Q: A tryptophan sits in a helix of the target, an AlpA family phage regulatory protein from Pseudomonadota. What surrounds it, and how does an antibody Fv fit there?

The target: MKPQDTPEALADLPPEYVLWSASTVGAVTGLGGRTAIYNAIKNDGLPKPLRIGGRKSMWRKSDVLAWIDSRQQCLSTSPHLMKGKQP

The starting Fv: VH: DVQLVESGGGLVQPGGSRKLSCAASGFTFSDYNMHWVRQAPEMGLEWVAYIFNYVDLQYYGDTVKGRFTISRDNPKNTLFLQMTSLRSEDTAMYYCARPLGKKGSLFSPIAYWGQGTSVTVSS VL: NIMLTQSPSSLAVSAGERVTMSCKSTQSLYLSFLNKNLLAWYQQKPGQSPKLLIYWASTRASGVPDRFTGSGSGTDFTLTINSVQPEDLAVYYCHQSSVRFTFGGGTKLEIK

This is the structural model for those sequences.
Amino acid sequence: MKPQDTPEALADLPPEYVLWSASTVGAVTGLGGRTAIYNAIKNDGLPKPLRIGGRKSMWRKSDVLAWIDSRQQCLSTSPHLMKGKQP
Amino acid sequence: DVQLVESGGGLVQPGGSRKLSCAASGFTFSDYNMHWVRQAPEMGLEWVAYIFNYVDLQYYGDTVKGRFTISRDNPKNTLFLQMTSLRSEDTAMYYCARPLGKKGSLFSPIAYWGQGTSVTVSS
Amino acid sequence: NIMLTQSPSSLAVSAGERVTMSCKSTQSLYLSFLNKNLLAWYQQKPGQSPKLLIYWASTRASGVPDRFTGSGSGTDFTLTINSVQPEDLAVYYCHQSSVRFTFGGGTKLEIK
Repeated sequence: MKPQDTPEALADLPPEYVLWSASTVGAVTGLGGRTAIYNAIKNDGLPKPLRIGGRKSMWRKSDVLAWIDSRQQCLSTSPHLMKGKQP
Repeated sequence: DVQLVESGGGLVQPGGSRKLSCAASGFTFSDYNMHWVRQAPEMGLEWVAYIFNYVDLQYYGDTVKGRFTISRDNPKNTLFLQMTSLRSEDTAMYYCARPLGKKGSLFSPIAYWGQGTSVTVSS
Repeated sequence: NIMLTQSPSSLAVSAGERVTMSCKSTQSLYLSFLNKNLLAWYQQKPGQSPKLLIYWASTRASGVPDRFTGSGSGTDFTLTINSVQPEDLAVYYCHQSSVRFTFGGGTKLEIK
């Protein structure tokens, strides 16, 4: 098990240093799986992941929370209603 | 069957403190985010606090922010609400509540409620 | 913060009648990345805890009778009870989870 897959090991770091796996991002946002996450990157402005070790995609906790906040404070526009993926 | 049992209510003086507990059973507690919701006598429902299951993240309603702390002990299947600087307007039935879906989603509806524990703040 | 306004505040009807109640939000409850309106309806019978009736605006929770129907989107939502039964005596609350969490003020339903 990799250290970044153990949220408790990173719990005391400032949010900008805490990294979340795709599964954590999917759970927190309600997007669920990887397909929905990458569609949200493409269509809904979810930040692109960092590449760790050249292969592993990870997100900064702070970036994900900022994105969630921007979604909660923005008015939804009608033109984009049909492009989202269901969780 | 999902069960949520709140305890720790009672009479407390203004400015006092109280810690509520919620014992969870019938589901894997650590898979779920949790809520506290309150209802003053003969009043509507008011969301109080929310805690994630596996990340260190909590949200509070504006009326309790800075005075209340939500926490959990996953090995003991227990949710807590530490209340401080209590005011008469904090008098309410306090419900422990669980979302419909497991794992982490901030956006799941509440699906299961406990029976509540009563807190009365009075001199 | 999102405010939810329910109307009417109370009503009384005879068993078998159709009942409609409204929940209006100060902001859209639609989240595009979930493709859902995050509006739920709760029933609270006298002396009981709330019970989930409807979520995502129109999805009935398990075990909820077909007479309960949720509809609407964006800022305007409706709960309809097609043929009210005596056991439907309750206060009905709407709830949003798009921007933190907010309950409406409730609609009290009485059965004549």

A: Target Trp67 belongs to a largely helical site with both nonpolar and charged side chains. The heavy chain lies over the target's Trp20, Val28 and Leu65, while the light chain reaches Asp44, Trp67 and Gln72. Residues are numbered sequentially along each chain. All structures and binding effects here are computed, not measured.

Q: In the heavy-chain CDR-H3, Gly104 grazes target Ala27 and Phe107 rests against Thr29 and Gln72. What about glycine 104 to arginine with phenylalanine 107 to leucine?

A: This mutant is predicted to weaken binding, and the start remains the running best. It cannot be placed reliably on the target. Arginine may crowd the loop, or leucine may cover less surface than the ring.

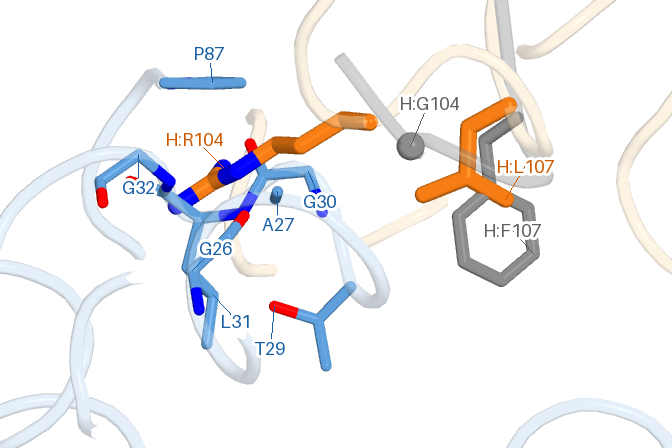
Heavy-chain Arg104 and Leu107 are overlaid on the earlier pose near target Ala27 and Thr29, with old side chains gray, new ones orange and target residues blue. These views use one predicted model apiece and draw its polar contacts as dashes; the discussion ignores those that don't recur across predictions.

Q: Heavy-chain Tyr54 lies against target Ala27, and light-chain Leu34 against Gly30. How does tyrosine 54 to aspartate fare with leucine 34 to threonine?

A: The pair is predicted to destabilize the complex, leaving the binding mode uncertain. Both replacements are smaller and more polar, so either could give up useful packing.

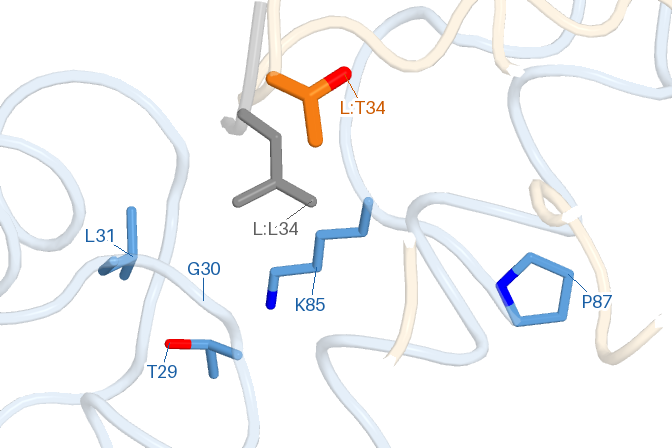
Light-chain leucine 34 to threonine is shown beside target Gly30 and Leu31.

Q: Light-chain Phe101, in CDR-L3, has no lasting contact with the target. What does phenylalanine 101 to serine do?

A: It is predicted to strengthen binding and becomes the running best. Ser101 makes no steady contact either, but heavy-chain Leu106 now packs against target Val28, and light-chain Leu34 against Leu31. Light-chain Ser98 bonds to target Gln72 through its side chain instead of its backbone. The effect is presumably indirect, with neighboring loops settling differently.

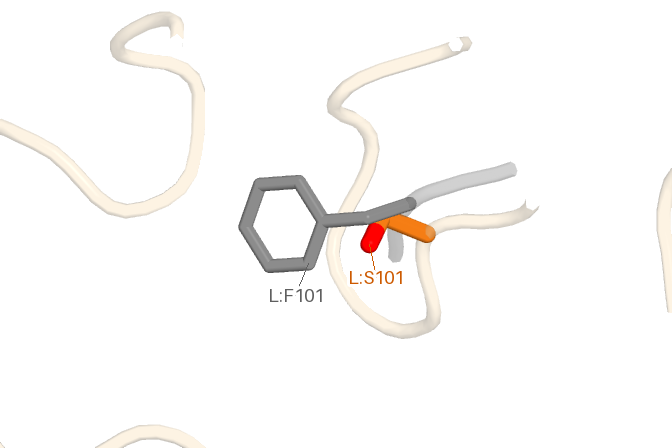
Light-chain phenylalanine 101 to serine is shown, with no target residue near enough to draw.

Q: Heavy-chain Leu106 touches target Val28 and Ile68, with a backbone-to-backbone hydrogen bond to Val28. Light-chain Arg100 forms a salt bridge with target Asp69. What follows from leucine 106 to valine and arginine 100 to tyrosine?

A: Together they are predicted to stabilize the complex greatly, and both carry forward. Val106 keeps the backbone bond and the Ile68 contact, while Tyr100 only brushes target Asp69 and Gln72. Heavy-chain Tyr54 gains hydrogen bonds to the target backbone at Ala27 and Val28 and packs on Val28, though light-chain Phe33 leaves Thr29. Better seating of the heavy chain may outweigh the lost salt bridge, but neither substitution can be credited alone.

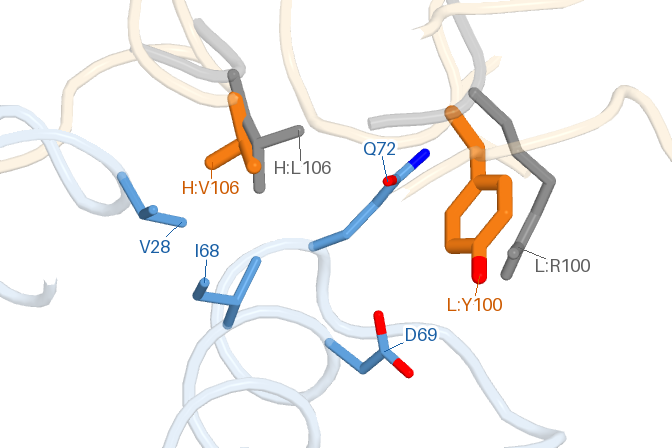
Heavy-chain leucine 106 to valine and light-chain arginine 100 to tyrosine appear with target Val28, Ile68, Asp69 and Gln72.

Q: Light-chain Leu34, in CDR-L1, covers target Gly30 and Leu31. And leucine 34 to histidine?

A: Binding is predicted to weaken sharply, and no dependable arrangement emerges. This nonpolar stretch of target loop probably suits leucine better than a polar ring, which also fits the earlier threonine result.

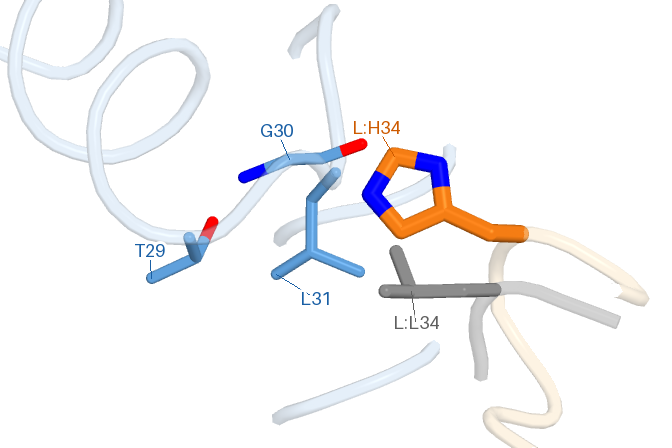
Light-chain leucine 34 to histidine is overlaid on the earlier pose by target Gly30 and Leu31.

Q: Heavy-chain Tyr59 and Gly104 only skim target Leu65 and Ala27, respectively. What about tyrosine 59 to arginine plus glycine 104 to aspartate?

A: They are predicted to destabilize the complex considerably. Arg59 gains a salt bridge with target Asp69, Asp104 still skims Ala27, and some packing appears at target Ile68 and Arg71. However, heavy-chain Tyr54 loses its hydrogen bonds and its packing on target Val28, which may cost more than the new contacts repay.

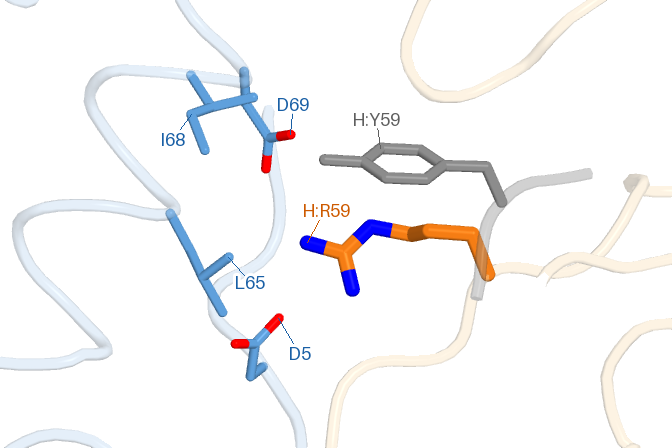
Heavy-chain tyrosine 59 to arginine is shown near target Leu65, Ile68 and Asp69.

Q: Heavy-chain Phe107 touches target Thr29, and light-chain Phe33 nestles against Leu31, Asp44, Trp67 and Arg71. What if phenylalanine 107 to isoleucine accompanies phenylalanine 33 to isoleucine?

A: A large weakening of binding is predicted, with no trustworthy pose. Branched isoleucine probably cannot reproduce a flat ring's packing, though either position could be responsible.

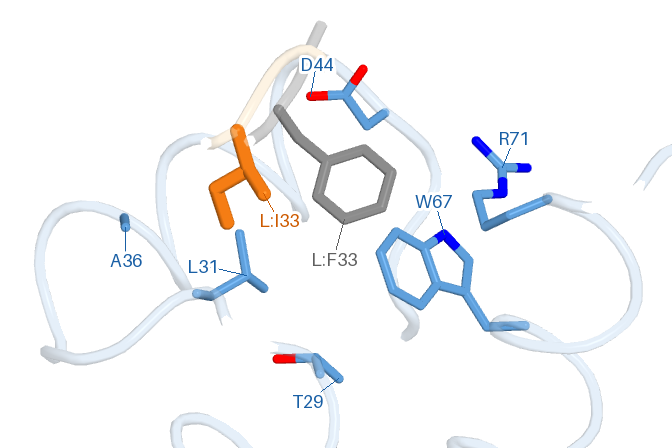
Light-chain phenylalanine 33 to isoleucine is overlaid on the earlier pose among target Leu31, Asp44, Trp67 and Arg71.

Q: Light-chain Ser98 rests on target Gln72. How does serine 98 to asparagine fare?

A: This substitution is predicted to stabilize the complex and joins the running best. Asn98 hydrogen-bonds to the backbone of target Arg71, packs on Gln72 and bonds to it through its own backbone. Light-chain Gln27 also gains a hydrogen bond to the target backbone at Gln73, and light-chain Tyr100 one to Asp69. The longer amide seems to reach backbone that serine does not.

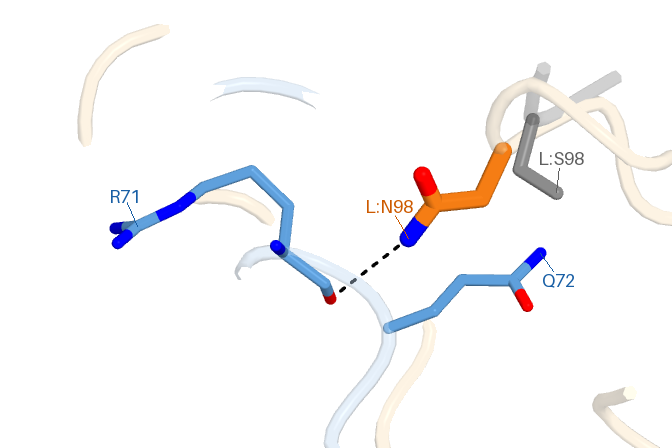
Light-chain serine 98 to asparagine is shown with target Arg71 and Gln72.

Q: Heavy-chain Leu57, in CDR-H2, meets target Leu65. What does leucine 57 to glutamine do?

A: It is predicted to weaken binding severely, and the Fv's placement becomes unclear. A polar amide is likely a poor partner for the target's leucine.

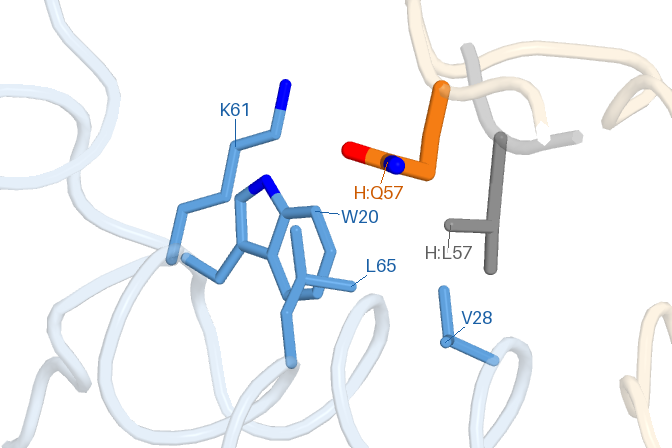
Heavy-chain leucine 57 to glutamine appears near target Trp20, Lys61 and Leu65.

Q: Heavy-chain Lys103 leans on target Ala27, while light-chain Tyr100 packs against and hydrogen-bonds to Asp69 and Gln72. What about lysine 103 to aspartate with tyrosine 100 to arginine?

A: The complex is predicted to be strongly destabilized. Arg100 restores the salt bridge to target Asp69 and keeps a backbone bond to Gln72, but Asp103 hardly reaches Ala27 and the Fv shifts. Heavy-chain Ser105 gains a backbone bond to target Ala27, while heavy-chain Tyr54 loses its hydrogen bonds. Again, a salt bridge apparently fails to compensate for them.

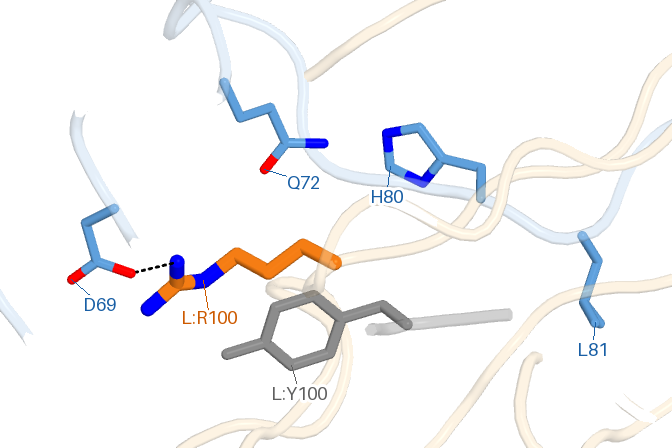
Light-chain tyrosine 100 to arginine is shown beside target Asp69 and Gln72.

Q: Heavy-chain Tyr54 lies on target Ala27 and Val28 and hydrogen-bonds to their backbone. What happens with tyrosine 54 to asparagine?

A: By itself it is predicted to weaken binding markedly, with no settled binding mode. Asparagine can form hydrogen bonds but, like aspartate, probably lacks the reach and surface of tyrosine.

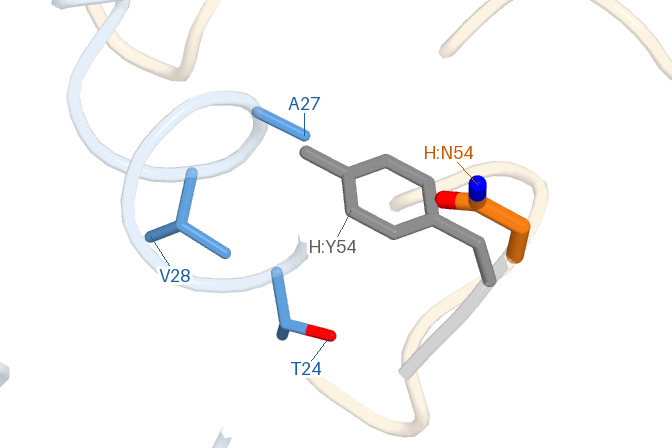
Heavy-chain tyrosine 54 to asparagine appears with target Thr24, Ala27 and Val28.

Q: Heavy-chain Val55 contacts target Trp20 and Val28, and heavy-chain Leu57 contacts Leu65. And valine 55 to alanine with leucine 57 to serine?

A: This mutant is predicted to destabilize the complex greatly, and its position is unresolved. Shortening both side chains plausibly leaves that hydrophobic patch poorly covered.

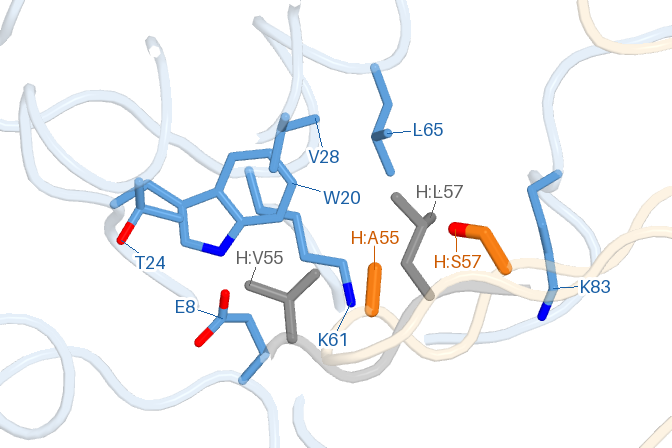
Heavy-chain valine 55 to alanine and leucine 57 to serine are shown near target Trp20, Val28 and Leu65.

Q: Heavy-chain Ser105 touches target Thr29, and heavy-chain Val106 bonds to the Val28 backbone and touches Ile68. What of serine 105 to aspartate plus valine 106 to isoleucine?

A: Binding is predicted to weaken substantially, and the docking becomes unreliable. Added charge or bulk might disturb the close backbone approach.

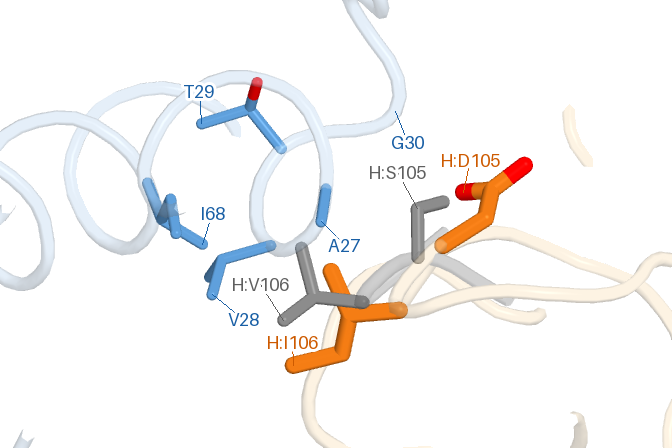
Heavy-chain serine 105 to aspartate and valine 106 to isoleucine appear by target Val28, Thr29 and Ile68.

Q: With heavy-chain Val55 against target Trp20 and Val28, what does valine 55 to proline do?

A: A large destabilization of the complex is predicted, without a clear pose. Proline is nonpolar but constrains the backbone and, like alanine, may not fill valine's space.

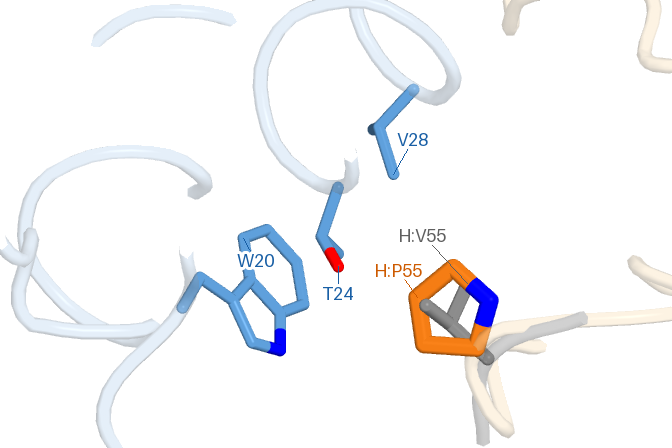
Heavy-chain valine 55 to proline is shown beside target Trp20, Thr24 and Val28.

Q: Light-chain Asn98 hydrogen-bonds to target Arg71 and Gln72. How about asparagine 98 to aspartate?

A: It is predicted to weaken binding sharply, leaving no credible placement. Aspartate has nearly the same shape but cannot donate a side-chain hydrogen bond, which the target's backbone carbonyl probably requires.

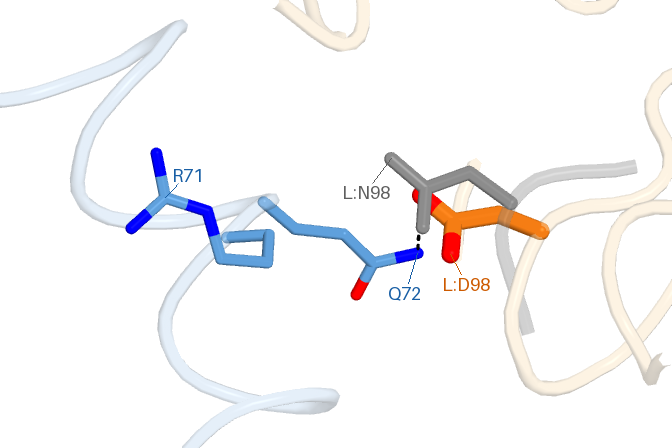
Light-chain asparagine 98 to aspartate appears with target Arg71 and Gln72.

Q: Light-chain Phe33 sits among target Leu31, Asp44, Trp67 and Arg71. What comes of phenylalanine 33 to leucine?

A: The complex is predicted to be heavily destabilized, and its geometry is uncertain. Taken with isoleucine, this suggests that hydrophobicity alone is insufficient and the aromatic ring matters.

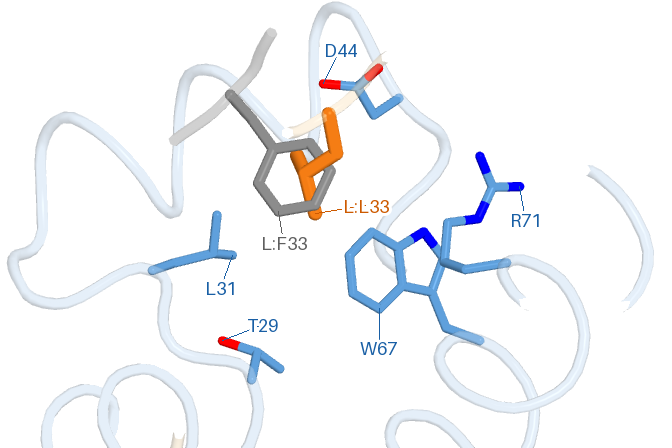
Light-chain phenylalanine 33 to leucine is shown among target Leu31, Asp44, Trp67 and Arg71.

Q: Heavy-chain Tyr54 holds target Ala27 and Val28, and light-chain Ser32 hydrogen-bonds to Asp44. What about tyrosine 54 to leucine with serine 32 to asparagine?

A: The pair is predicted to weaken binding greatly. Asn32 keeps the bond to target Asp44, but Leu54 makes no persistent contact, and heavy-chain Lys103 leaves target Ala27. Losing the tyrosine is the likelier cause.

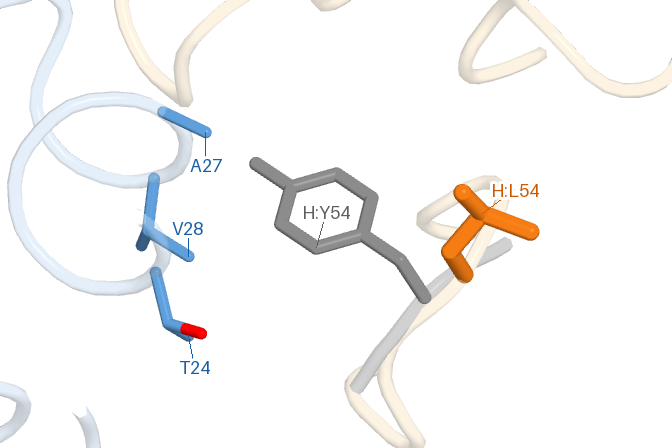
Heavy-chain tyrosine 54 to leucine appears near target Thr24, Ala27 and Val28.

Q: Heavy-chain Tyr59 brushes target Leu65, Ile68 and Asp69, and heavy-chain Gly104 brushes Ala27. How does tyrosine 59 to valine fare with glycine 104 to tyrosine?

A: They are predicted to destabilize the complex severely, with no convincing pose. Such faint contacts explain little. The loop may need glycine's flexibility, but Gly104 is never changed alone.

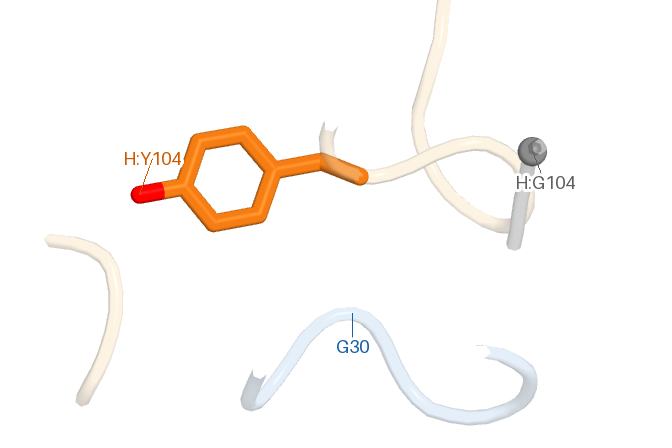
Heavy-chain glycine 104 to tyrosine is overlaid on the earlier pose near target Gly30.

Q: Which design is best overall?

A: The one with heavy-chain Val106 and light-chain Asn98, Tyr100 and Ser101. It is predicted to strengthen binding greatly over the start, with a confidently modelled interface.

Its sequence: VH: DVQLVESGGGLVQPGGSRKLSCAASGFTFSDYNMHWVRQAPEMGLEWVAYIFNYVDLQYYGDTVKGRFTISRDNPKNTLFLQMTSLRSEDTAMYYCARPLGKKGSVFSPIAYWGQGTSVTVSS VL: NIMLTQSPSSLAVSAGERVTMSCKSTQSLYLSFLNKNLLAWYQQKPGQSPKLLIYWASTRASGVPDRFTGSGSGTDFTLTINSVQPEDLAVYYCHQSNVYSTFGGGTKLEIK

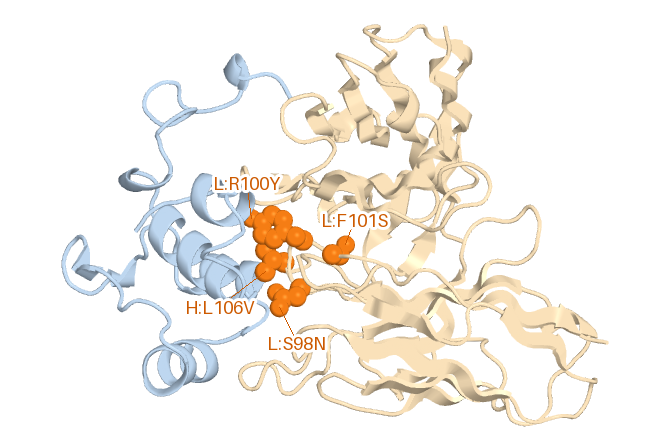
The final complex shows the target in pale blue, the binder in pale orange and side chains that differ from the start as orange spheres.

Q: What does this target want from a binder?

A: The predictions favor aromatic anchors: heavy-chain Tyr54, packing and hydrogen-bonding at target Ala27 and Val28, and light-chain Phe33 beside target Trp67 and Arg71. They favor aliphatic side chains at heavy-chain 55 and 57 and light-chain 34, covering target Trp20, Leu65 and Leu31, respectively. The target's backbone matters too, met at Val28 by the main chain of heavy-chain Val106 and at Arg71 by a neutral donor, light-chain Asn98. Light-chain Tyr100 fits against target Asp69 and Gln72, and serine is preferred to phenylalanine at light-chain 101.

They disfavor replacing either anchor ring, putting polar groups on the nonpolar patches, placing proline at heavy-chain 55 or aspartate at light-chain 98, and gaining a salt bridge to target Asp69 at the expense of heavy-chain Tyr54's bonds. On evidence from paired substitutions only, heavy-chain Gly104 and Phe107 also seem best kept.